Q: The target is a STAS domain-containing protein from an unclassified Helicobacter.

Target sequence: MEISTRLIENKAEILIIGVMNDYTEYLDMKNIIKSKIASDLGLVFYFVNSNSISSYILGYILKLKDIDKRNIDIIVSNAKLYNFLHSIDFDNFFDIKIKEYE

Starting nanobody, numbered sequentially like the target: QVQLQESGGGLVQAGGSLRLSCAASGYTFIFDRTGWYRQAPGKEREFVAAILYGGTTNYADSVKGRFTISRDNAKNTVYLQMNSLKPEDTAVYYCAALALAGGVNKYWGQGTQVTVSS

Modelled complex:
Amino acid sequence: MEISTRLIENKAEILIIGVMNDYTEYLDMKNIIKSKIASDLGLVFYFVNSNSISSYILGYILKLKDIDKRNIDIIVSNAKLYNFLHSIDFDNFFDIKIKEYE
Amino acid sequence: QVQLQESGGGLVQAGGSLRLSCAASGYTFIFDRTGWYRQAPGKEREFVAAILYGGTTNYADSVKGRFTISRDNAKNTVYLQMNSLKPEDTAVYYCAALALAGGVNKYWGQGTQVTVSS
């Protein structure tokens, strides 16, 4: 699992490559967001080369939307991950797009 | 074990109102999301409304302005107030909850029938 960030217009894109099944990986992502990204920036979570997202990450994304009132978009690299997010109704609260990663 | 119990369904005339309840038991009572879904005969189950842990709500376009989701944390109960009911609202209404604290867990109630007559 690799995490990187970049600024795209007025949003911070968080690129997450690989499988994220571990509480430690959630903590790493949380620390990057809290320490390195301005709290008023919108966030784009871009999940690449994964078939699932850990419940820790999913819960944190919901909390960012619900409690912290962040503007959040989600991009996934494949239809399987999109269908997973749809199966738990994440598209009821987030705009979710599919974009193959190069 | 976690159980969701719907109540408040029934027969109502068009233009009428019903209030559905979803009571949770057998678990810590803080779900990341609780929502209502409905399924009419011969159709796929569709989203109606949901409320997040911190109170953020969303509604299907077809029910906006007529339906209101709310929560009473003291009773561990989520409500769906349905006003200005139409015959096309006729369906089995299901409560569903999402818990993310120990894995991805989705729970469903048994459903309650809502029938809106003309």

A: Nothing here is measured in a lab; the structures and the effect of each change are computed predictions.

Q: Tell me whether Thr56 to Trp, in the binder's CDR2, affects binding.

A: It seems to: predicted binding weakens sharply. Thr56 hydrogen-bonds to the target's Asp66 through both backbone and side chain. Trp keeps the backbone bond and reaches the target's Lys65 and Lys69, but the extra packing apparently cannot replace a small, well-placed hydroxyl.

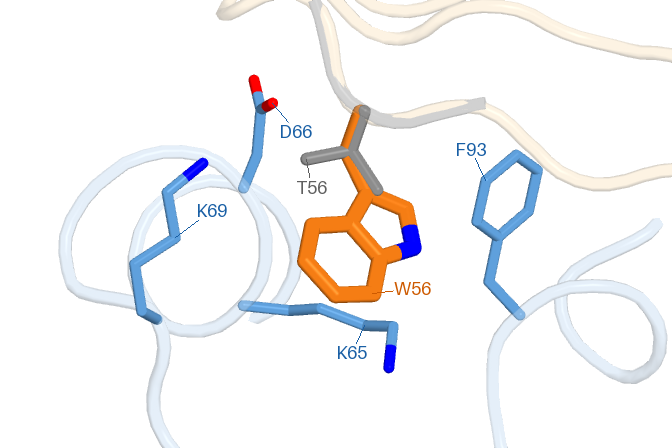
Thr56 to Trp beside target Lys65, Asp66, Lys69 and Phe93, with the old side chain gray, the new one orange and the target's residues blue. Here and below, any dashes link polar atoms that lie close in one sampled model; the text counts only contacts that most of the models share.

Q: Do Ala50 to Val and Thr56 to Ser, both in CDR2, raise, lower or preserve binding?

A: They lower it, by prediction. Val50 rests on the target's Phe93 as Ala did. Ser56 still bonds to target Asp66 and adds a bond to Lys69, but stops packing against Asp66 and Phe93. Threonine's methyl may matter, though Val50 could share the blame.

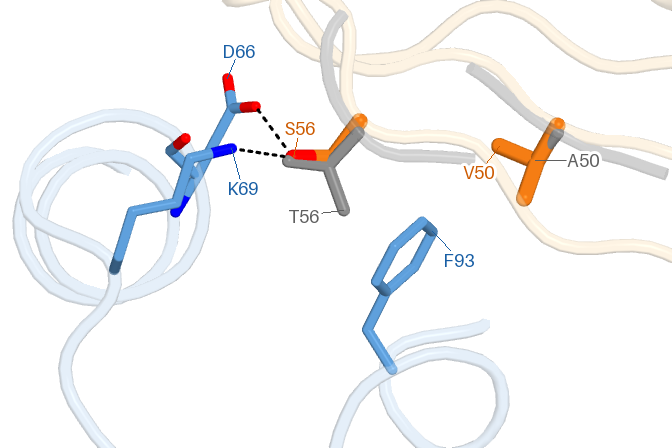
Thr56 to Ser and Ala50 to Val, with target Asp66, Lys69 and Phe93.

Q: What does Gly54 to Lys, in CDR2, do to the strength of the complex?

A: It greatly weakens the modelled complex, leaving no reliable placement for the binder. Gly54 bonds to the target's Asp66 through its backbone. Lysine might seem a good partner for that acid, but this turn may need glycine's small size and flexibility.

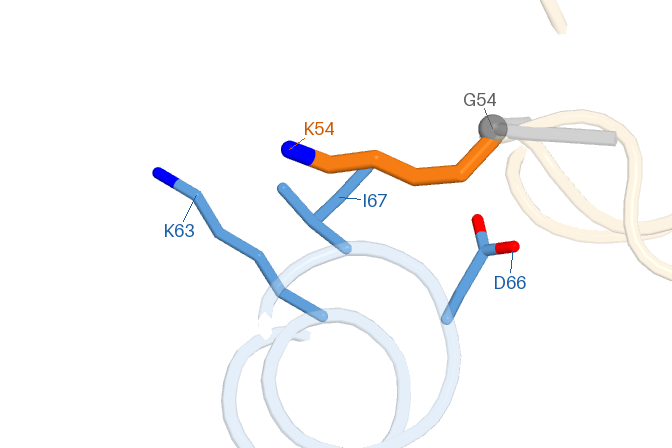
Gly54 to Lys, laid onto the parent's pose, near target Lys63, Asp66 and Ile67.

Q: Do Asp32 to Phe in CDR1 and Leu52 to Thr in CDR2 affect binding?

A: They seem to: predicted binding falls steeply, and the pose becomes uncertain. In the parent, Asp32 only grazes the target's Leu62, while Leu52 lies against Leu62, Asp66 and Phe93. Added bulk at the first position or lost hydrophobic surface at the second could be responsible.

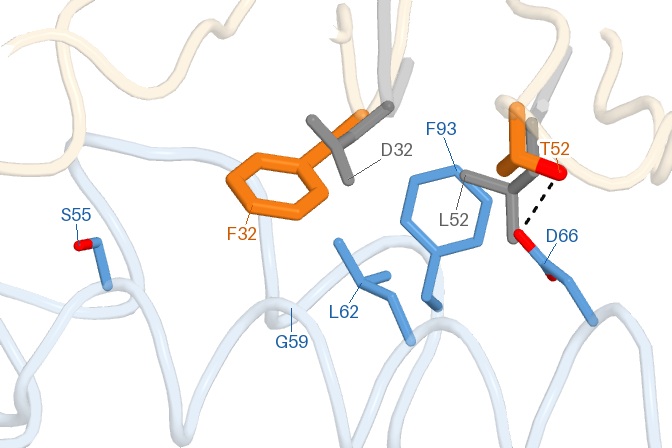
Leu52 to Thr and Asp32 to Phe, with target Ser55, Gly59, Leu62, Asp66 and Phe93.

Q: Indicate whether Leu52 to Phe, with Gly103 to Asn in CDR3, raises, lowers or preserves binding.

A: The pair is predicted to lower it. Phe52 meets the same target residues as Leu, and Asn103 keeps the backbone bond to the target's Ser55. Another bond to Ser55 shifts from the binder's Leu100 to its Gly102, hinting at a rearranged loop, but the contacts single out neither replacement.

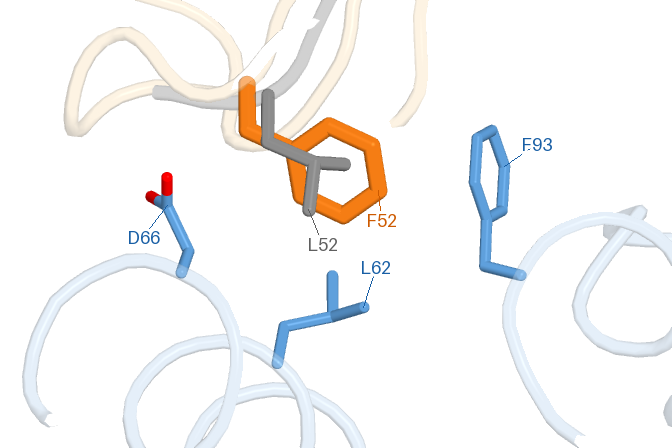
Leu52 to Phe against target Leu62, Asp66 and Phe93.

Q: What does Tyr53 to Lys, in CDR2, do to the complex?

A: Nothing notable in the prediction, and the parent stays. Tyr53 only skims the target's Asp66 and Ile67, and Lys skims Asp66 without forming a salt bridge. This side chain seems peripheral.

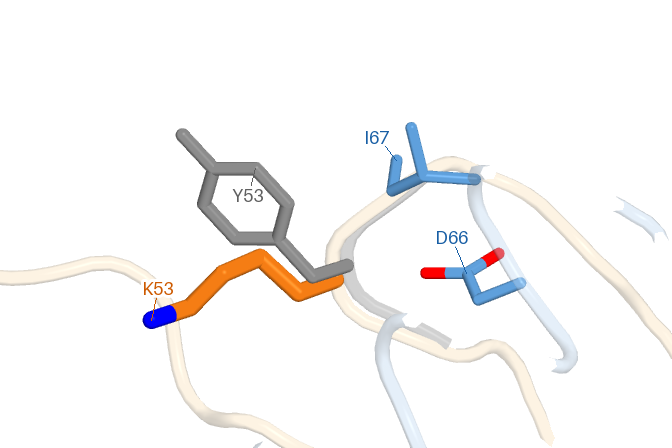
Tyr53 to Lys near target Asp66 and Ile67.

Q: Tell me whether Phe29 to Gly in CDR1, with Tyr53 to Pro, affects binding.

A: It seems to: predicted binding improves, and this mutant becomes the parent. The contacts don't explain why. Position 29 has no lasting contact with the target before or after, and Pro53 just brushes the target's Asp66. Either replacement might alter loop shape.

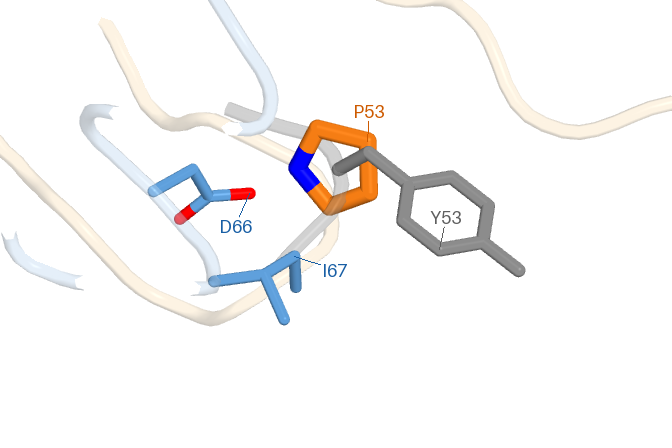
Tyr53 to Pro near target Asp66 and Ile67.

Q: Does Asp32 to Ser raise, lower or preserve binding?

A: It preserves predicted binding and is not kept. Asp32 lightly touches the target's Gly59 and Leu62, and Ser only Leu62, so the negative charge appears dispensable. In CDR3, Gly103 loses its bond to target Ser55 while Val104 gains packing on target Phe84.

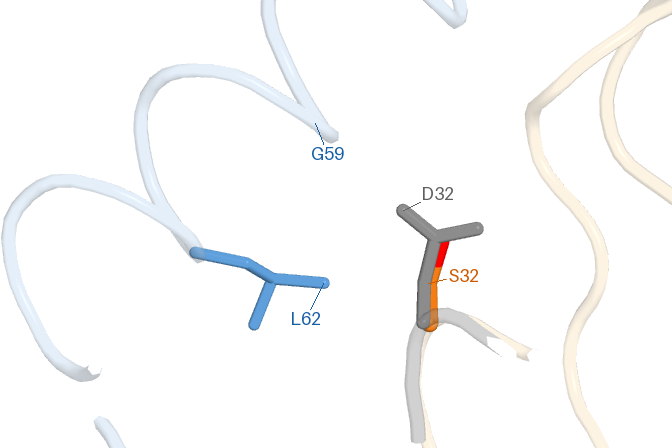
Asp32 to Ser beside target Gly59 and Leu62.

Q: What do Leu52 to Ile and Gly54 to Gln do to the strength of the complex?

A: They weaken it greatly in the model. Ile52 keeps the target's Asp66 and Phe93 but loses Leu62. Gln54 retains the backbone bond to Asp66 and adds packing on it and on target Ile67. Either the shifted branch at 52 or a side chain at 54 may fit poorly.

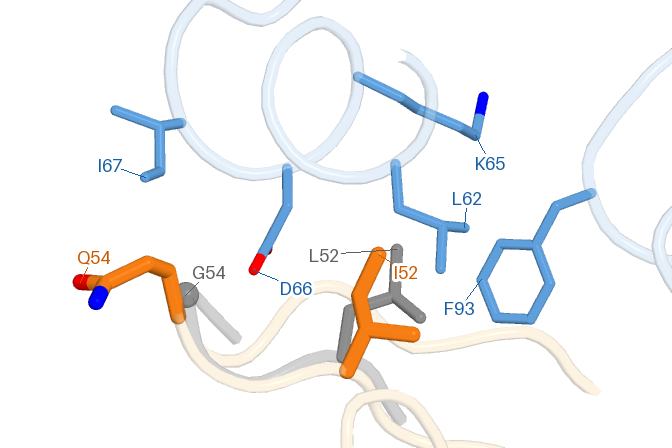
Leu52 to Ile and Gly54 to Gln, with target Leu62, Lys65, Asp66, Ile67 and Phe93.

Q: Do Leu52 to Asp and Gly103 to Phe affect binding?

A: They seem to: predicted binding drops heavily, with no dependable pose. Asp52 would put a negative charge beside the target's Asp66 and against its hydrophobic Leu62 and Phe93. Phe103 adds a large ring where glycine bonded to target Ser55. Either could disrupt the fit.

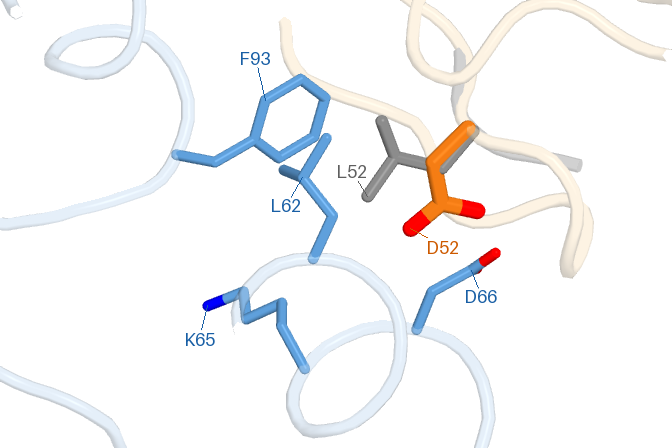
Leu52 to Asp, laid onto the parent's pose, with target Leu62, Lys65, Asp66 and Phe93.

Q: Indicate whether Lys106 to Arg, in CDR3, raises, lowers or preserves binding.

A: It is expected to preserve it, so the parent keeps Lys. Both residues form a salt bridge with the target's Asp89 and bond to the backbone of its Ser87. Either long, positive side chain seems to serve.

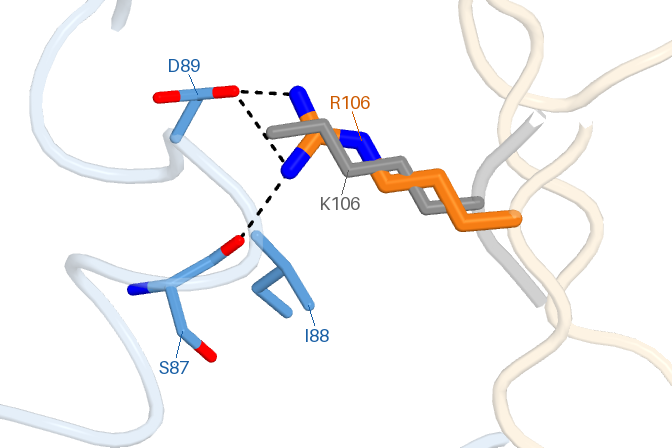
Lys106 to Arg with target Ser87, Ile88 and Asp89.

Q: What does Leu52 to Thr do on its own?

A: It weakens the predicted complex severely. Thr gains a hydrogen bond to the target's Asp66 and still touches Phe93, but loses Leu62, and the binder's Thr56 stops packing on Asp66. Leucine's hydrophobic reach appears more valuable than another polar bond. This replacement could also account for the earlier loss alongside Phe32.

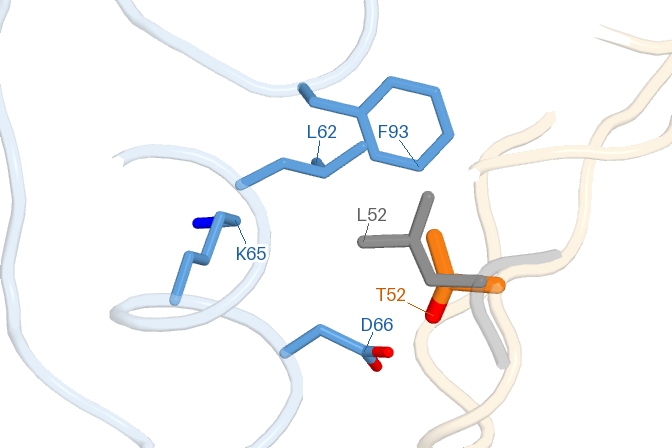
Leu52 to Thr with target Leu62, Lys65, Asp66 and Phe93.

Q: Tell me whether Asp32 to Leu, with Lys106 to Ser, affects binding.

A: It seems to: predicted binding weakens a great deal. Leu32 now packs against the target's Leu62, but Ser106 gives up both the salt bridge to target Asp89 and the bond to Ser87. Losing that anchor is a plausible cause, though Leu32 may also contribute.

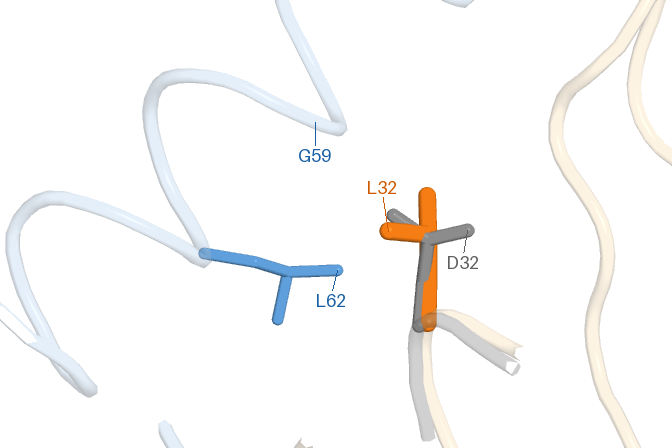
Asp32 to Leu beside target Gly59 and Leu62.

Q: Do Ile51 to Leu in CDR2 and Leu98 to Lys in CDR3 raise, lower or preserve binding?

A: They lower predicted binding drastically, and no trustworthy pose emerges. Ile51 hardly meets the target's Phe93, whereas Leu98 sits on its Ile88. Burying a charge against that hydrophobic residue would be costly, although the two replacements aren't separated.

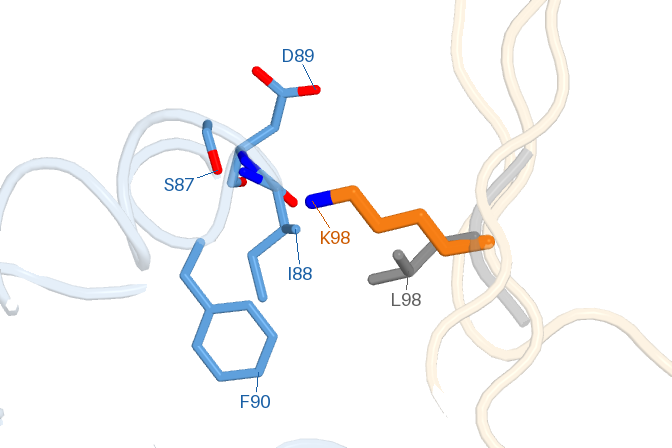
Leu98 to Lys, laid onto the parent's pose, with target Ser87, Ile88, Asp89 and Phe90.

Q: What does Asp32 to Ile do to the strength of the complex?

A: It weakens it markedly, by prediction. Ile packs on the target's Leu62, but the binder's Leu100 and Gly103 both lose their backbone bonds to target Ser55, and its Tyr37 loses packing on target Asp89. Since Ser is tolerated, hydrophobic bulk here may push the binder out of position.

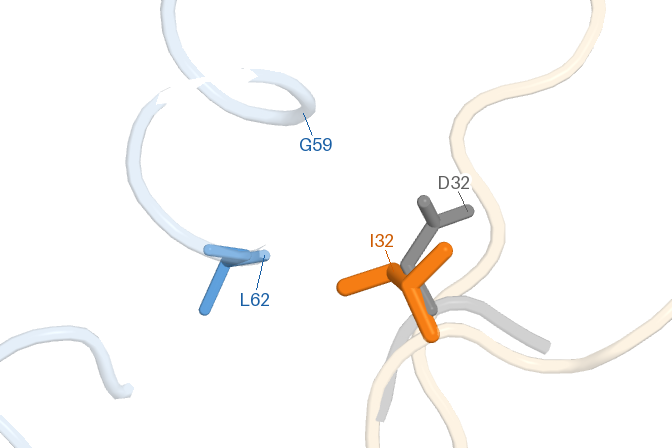
Asp32 to Ile beside target Gly59 and Leu62.

Q: Do Arg33 to Ser in CDR1 and Pro53 to Ser affect binding?

A: They seem to: predicted binding improves, and both pass into the new parent. Arg33 packs on the target's Asp89 and Phe93 and forms a salt bridge with Asp89, while Ser33 merely grazes Phe93. Position 53 stays marginal, and the binder's Val104 gains packing on target Phe84. The contacts don't clearly explain the gain, but that salt bridge appears expendable.

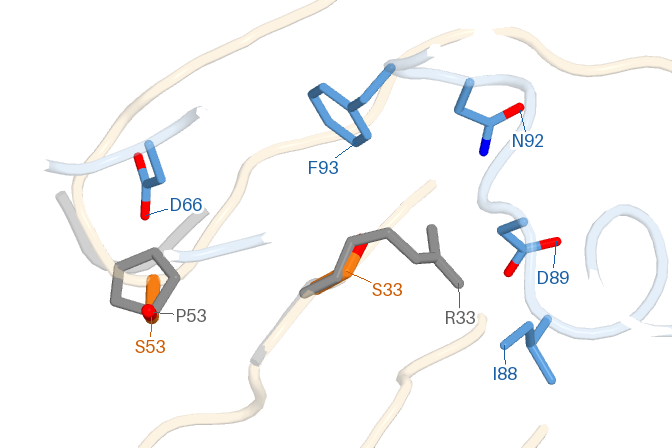
Arg33 to Ser and Pro53 to Ser, with target Asp66, Ile88, Asp89, Asn92 and Phe93.

Q: Indicate whether Ser33 to Met raises, lowers or preserves binding.

A: It raises predicted binding, and this mutant becomes the parent. Met restores packing on the target's Asp89 and Phe93, although the binder's Tyr37 stops packing on Asp89. A flexible, uncharged chain probably fills the space beside the aromatic ring without arginine's cost of burying a charge.

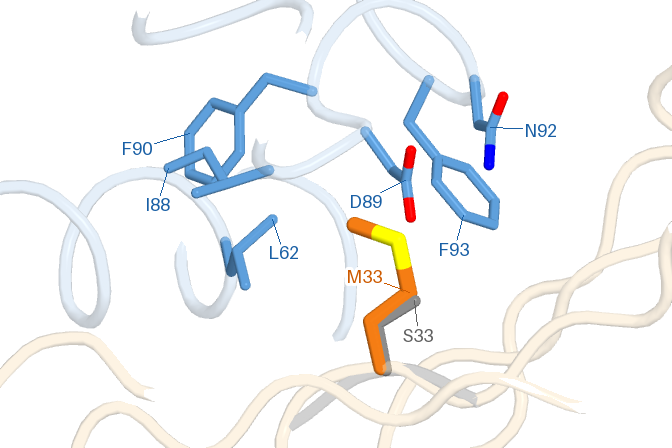
Ser33 to Met with target Leu62, Ile88, Asp89, Phe90, Asn92 and Phe93.

Q: What does Leu98 to Ala do to the complex?

A: It weakens the modelled complex. Ala scarcely reaches the target's Ile88, which Leu packs against. The binder's Met33 picks up target Leu62 and Phe90, and its Leu100 picks up Leu62, but these apparently don't make up for the gap.

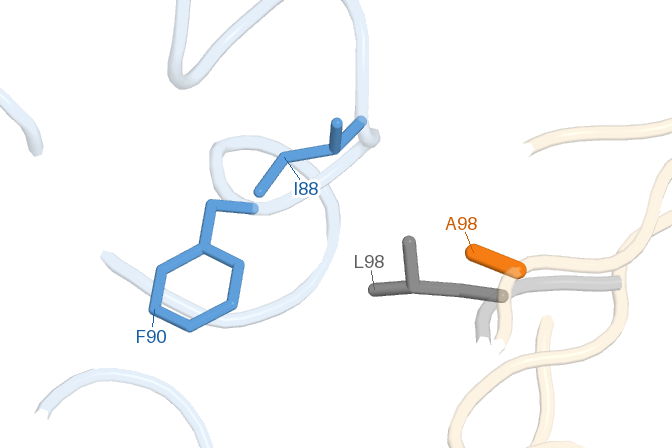
Leu98 to Ala near target Ile88 and Phe90.

Q: Which design is best overall?

A: The parent carrying Phe29 to Gly, Arg33 to Met and Tyr53 to Ser. It is predicted to bind far better than the starting nanobody, with a confidently modelled interface.

Its sequence: QVQLQESGGGLVQAGGSLRLSCAASGYTGIFDMTGWYRQAPGKEREFVAAILSGGTTNYADSVKGRFTISRDNAKNTVYLQMNSLKPEDTAVYYCAALALAGGVNKYWGQGTQVTVSS

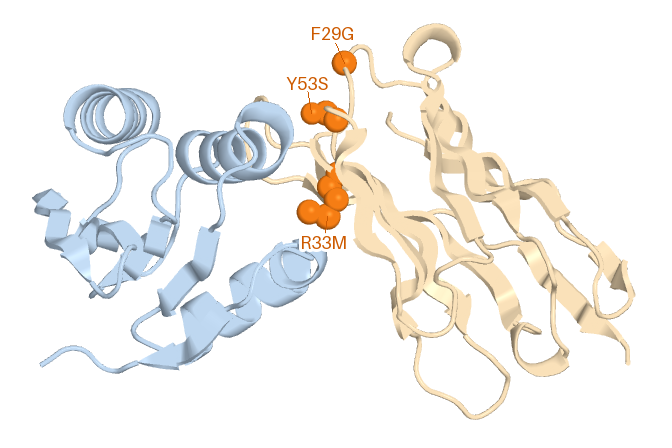
The whole final complex, with the target pale blue, the binder pale orange and the side chains that differ from the start as orange spheres.

Q: What does this target want from a binder?

A: The predictions favor hydrophobic packing on its largely helical surface, with polar anchors at two aspartates. The target's Phe93 is surrounded by the binder's Met33, Ala50, Leu52, Thr56 and Asn58, and its Ile88 by Leu98 and Val104. Leucine is favored at 52 and 98, and a long, uncharged side chain at 33.

The target's Asp66 takes backbone bonds from the binder's Gly54, Gly55 and Thr56, plus one from the threonine hydroxyl, which argues for keeping that turn compact. The target's Asp89 pairs with Lys or Arg at binder position 106 and bonds to framework Tyr37, while its Ser55 bonds to the backbone of CDR3.

Binder position 53 tolerates variety, and 32 does best small and polar. The predictions argue against hydrophobic bulk at 32, a side chain at 54, a large ring at 56, and shortened or charged residues at 52 and 98, even when the replacement brings new contacts.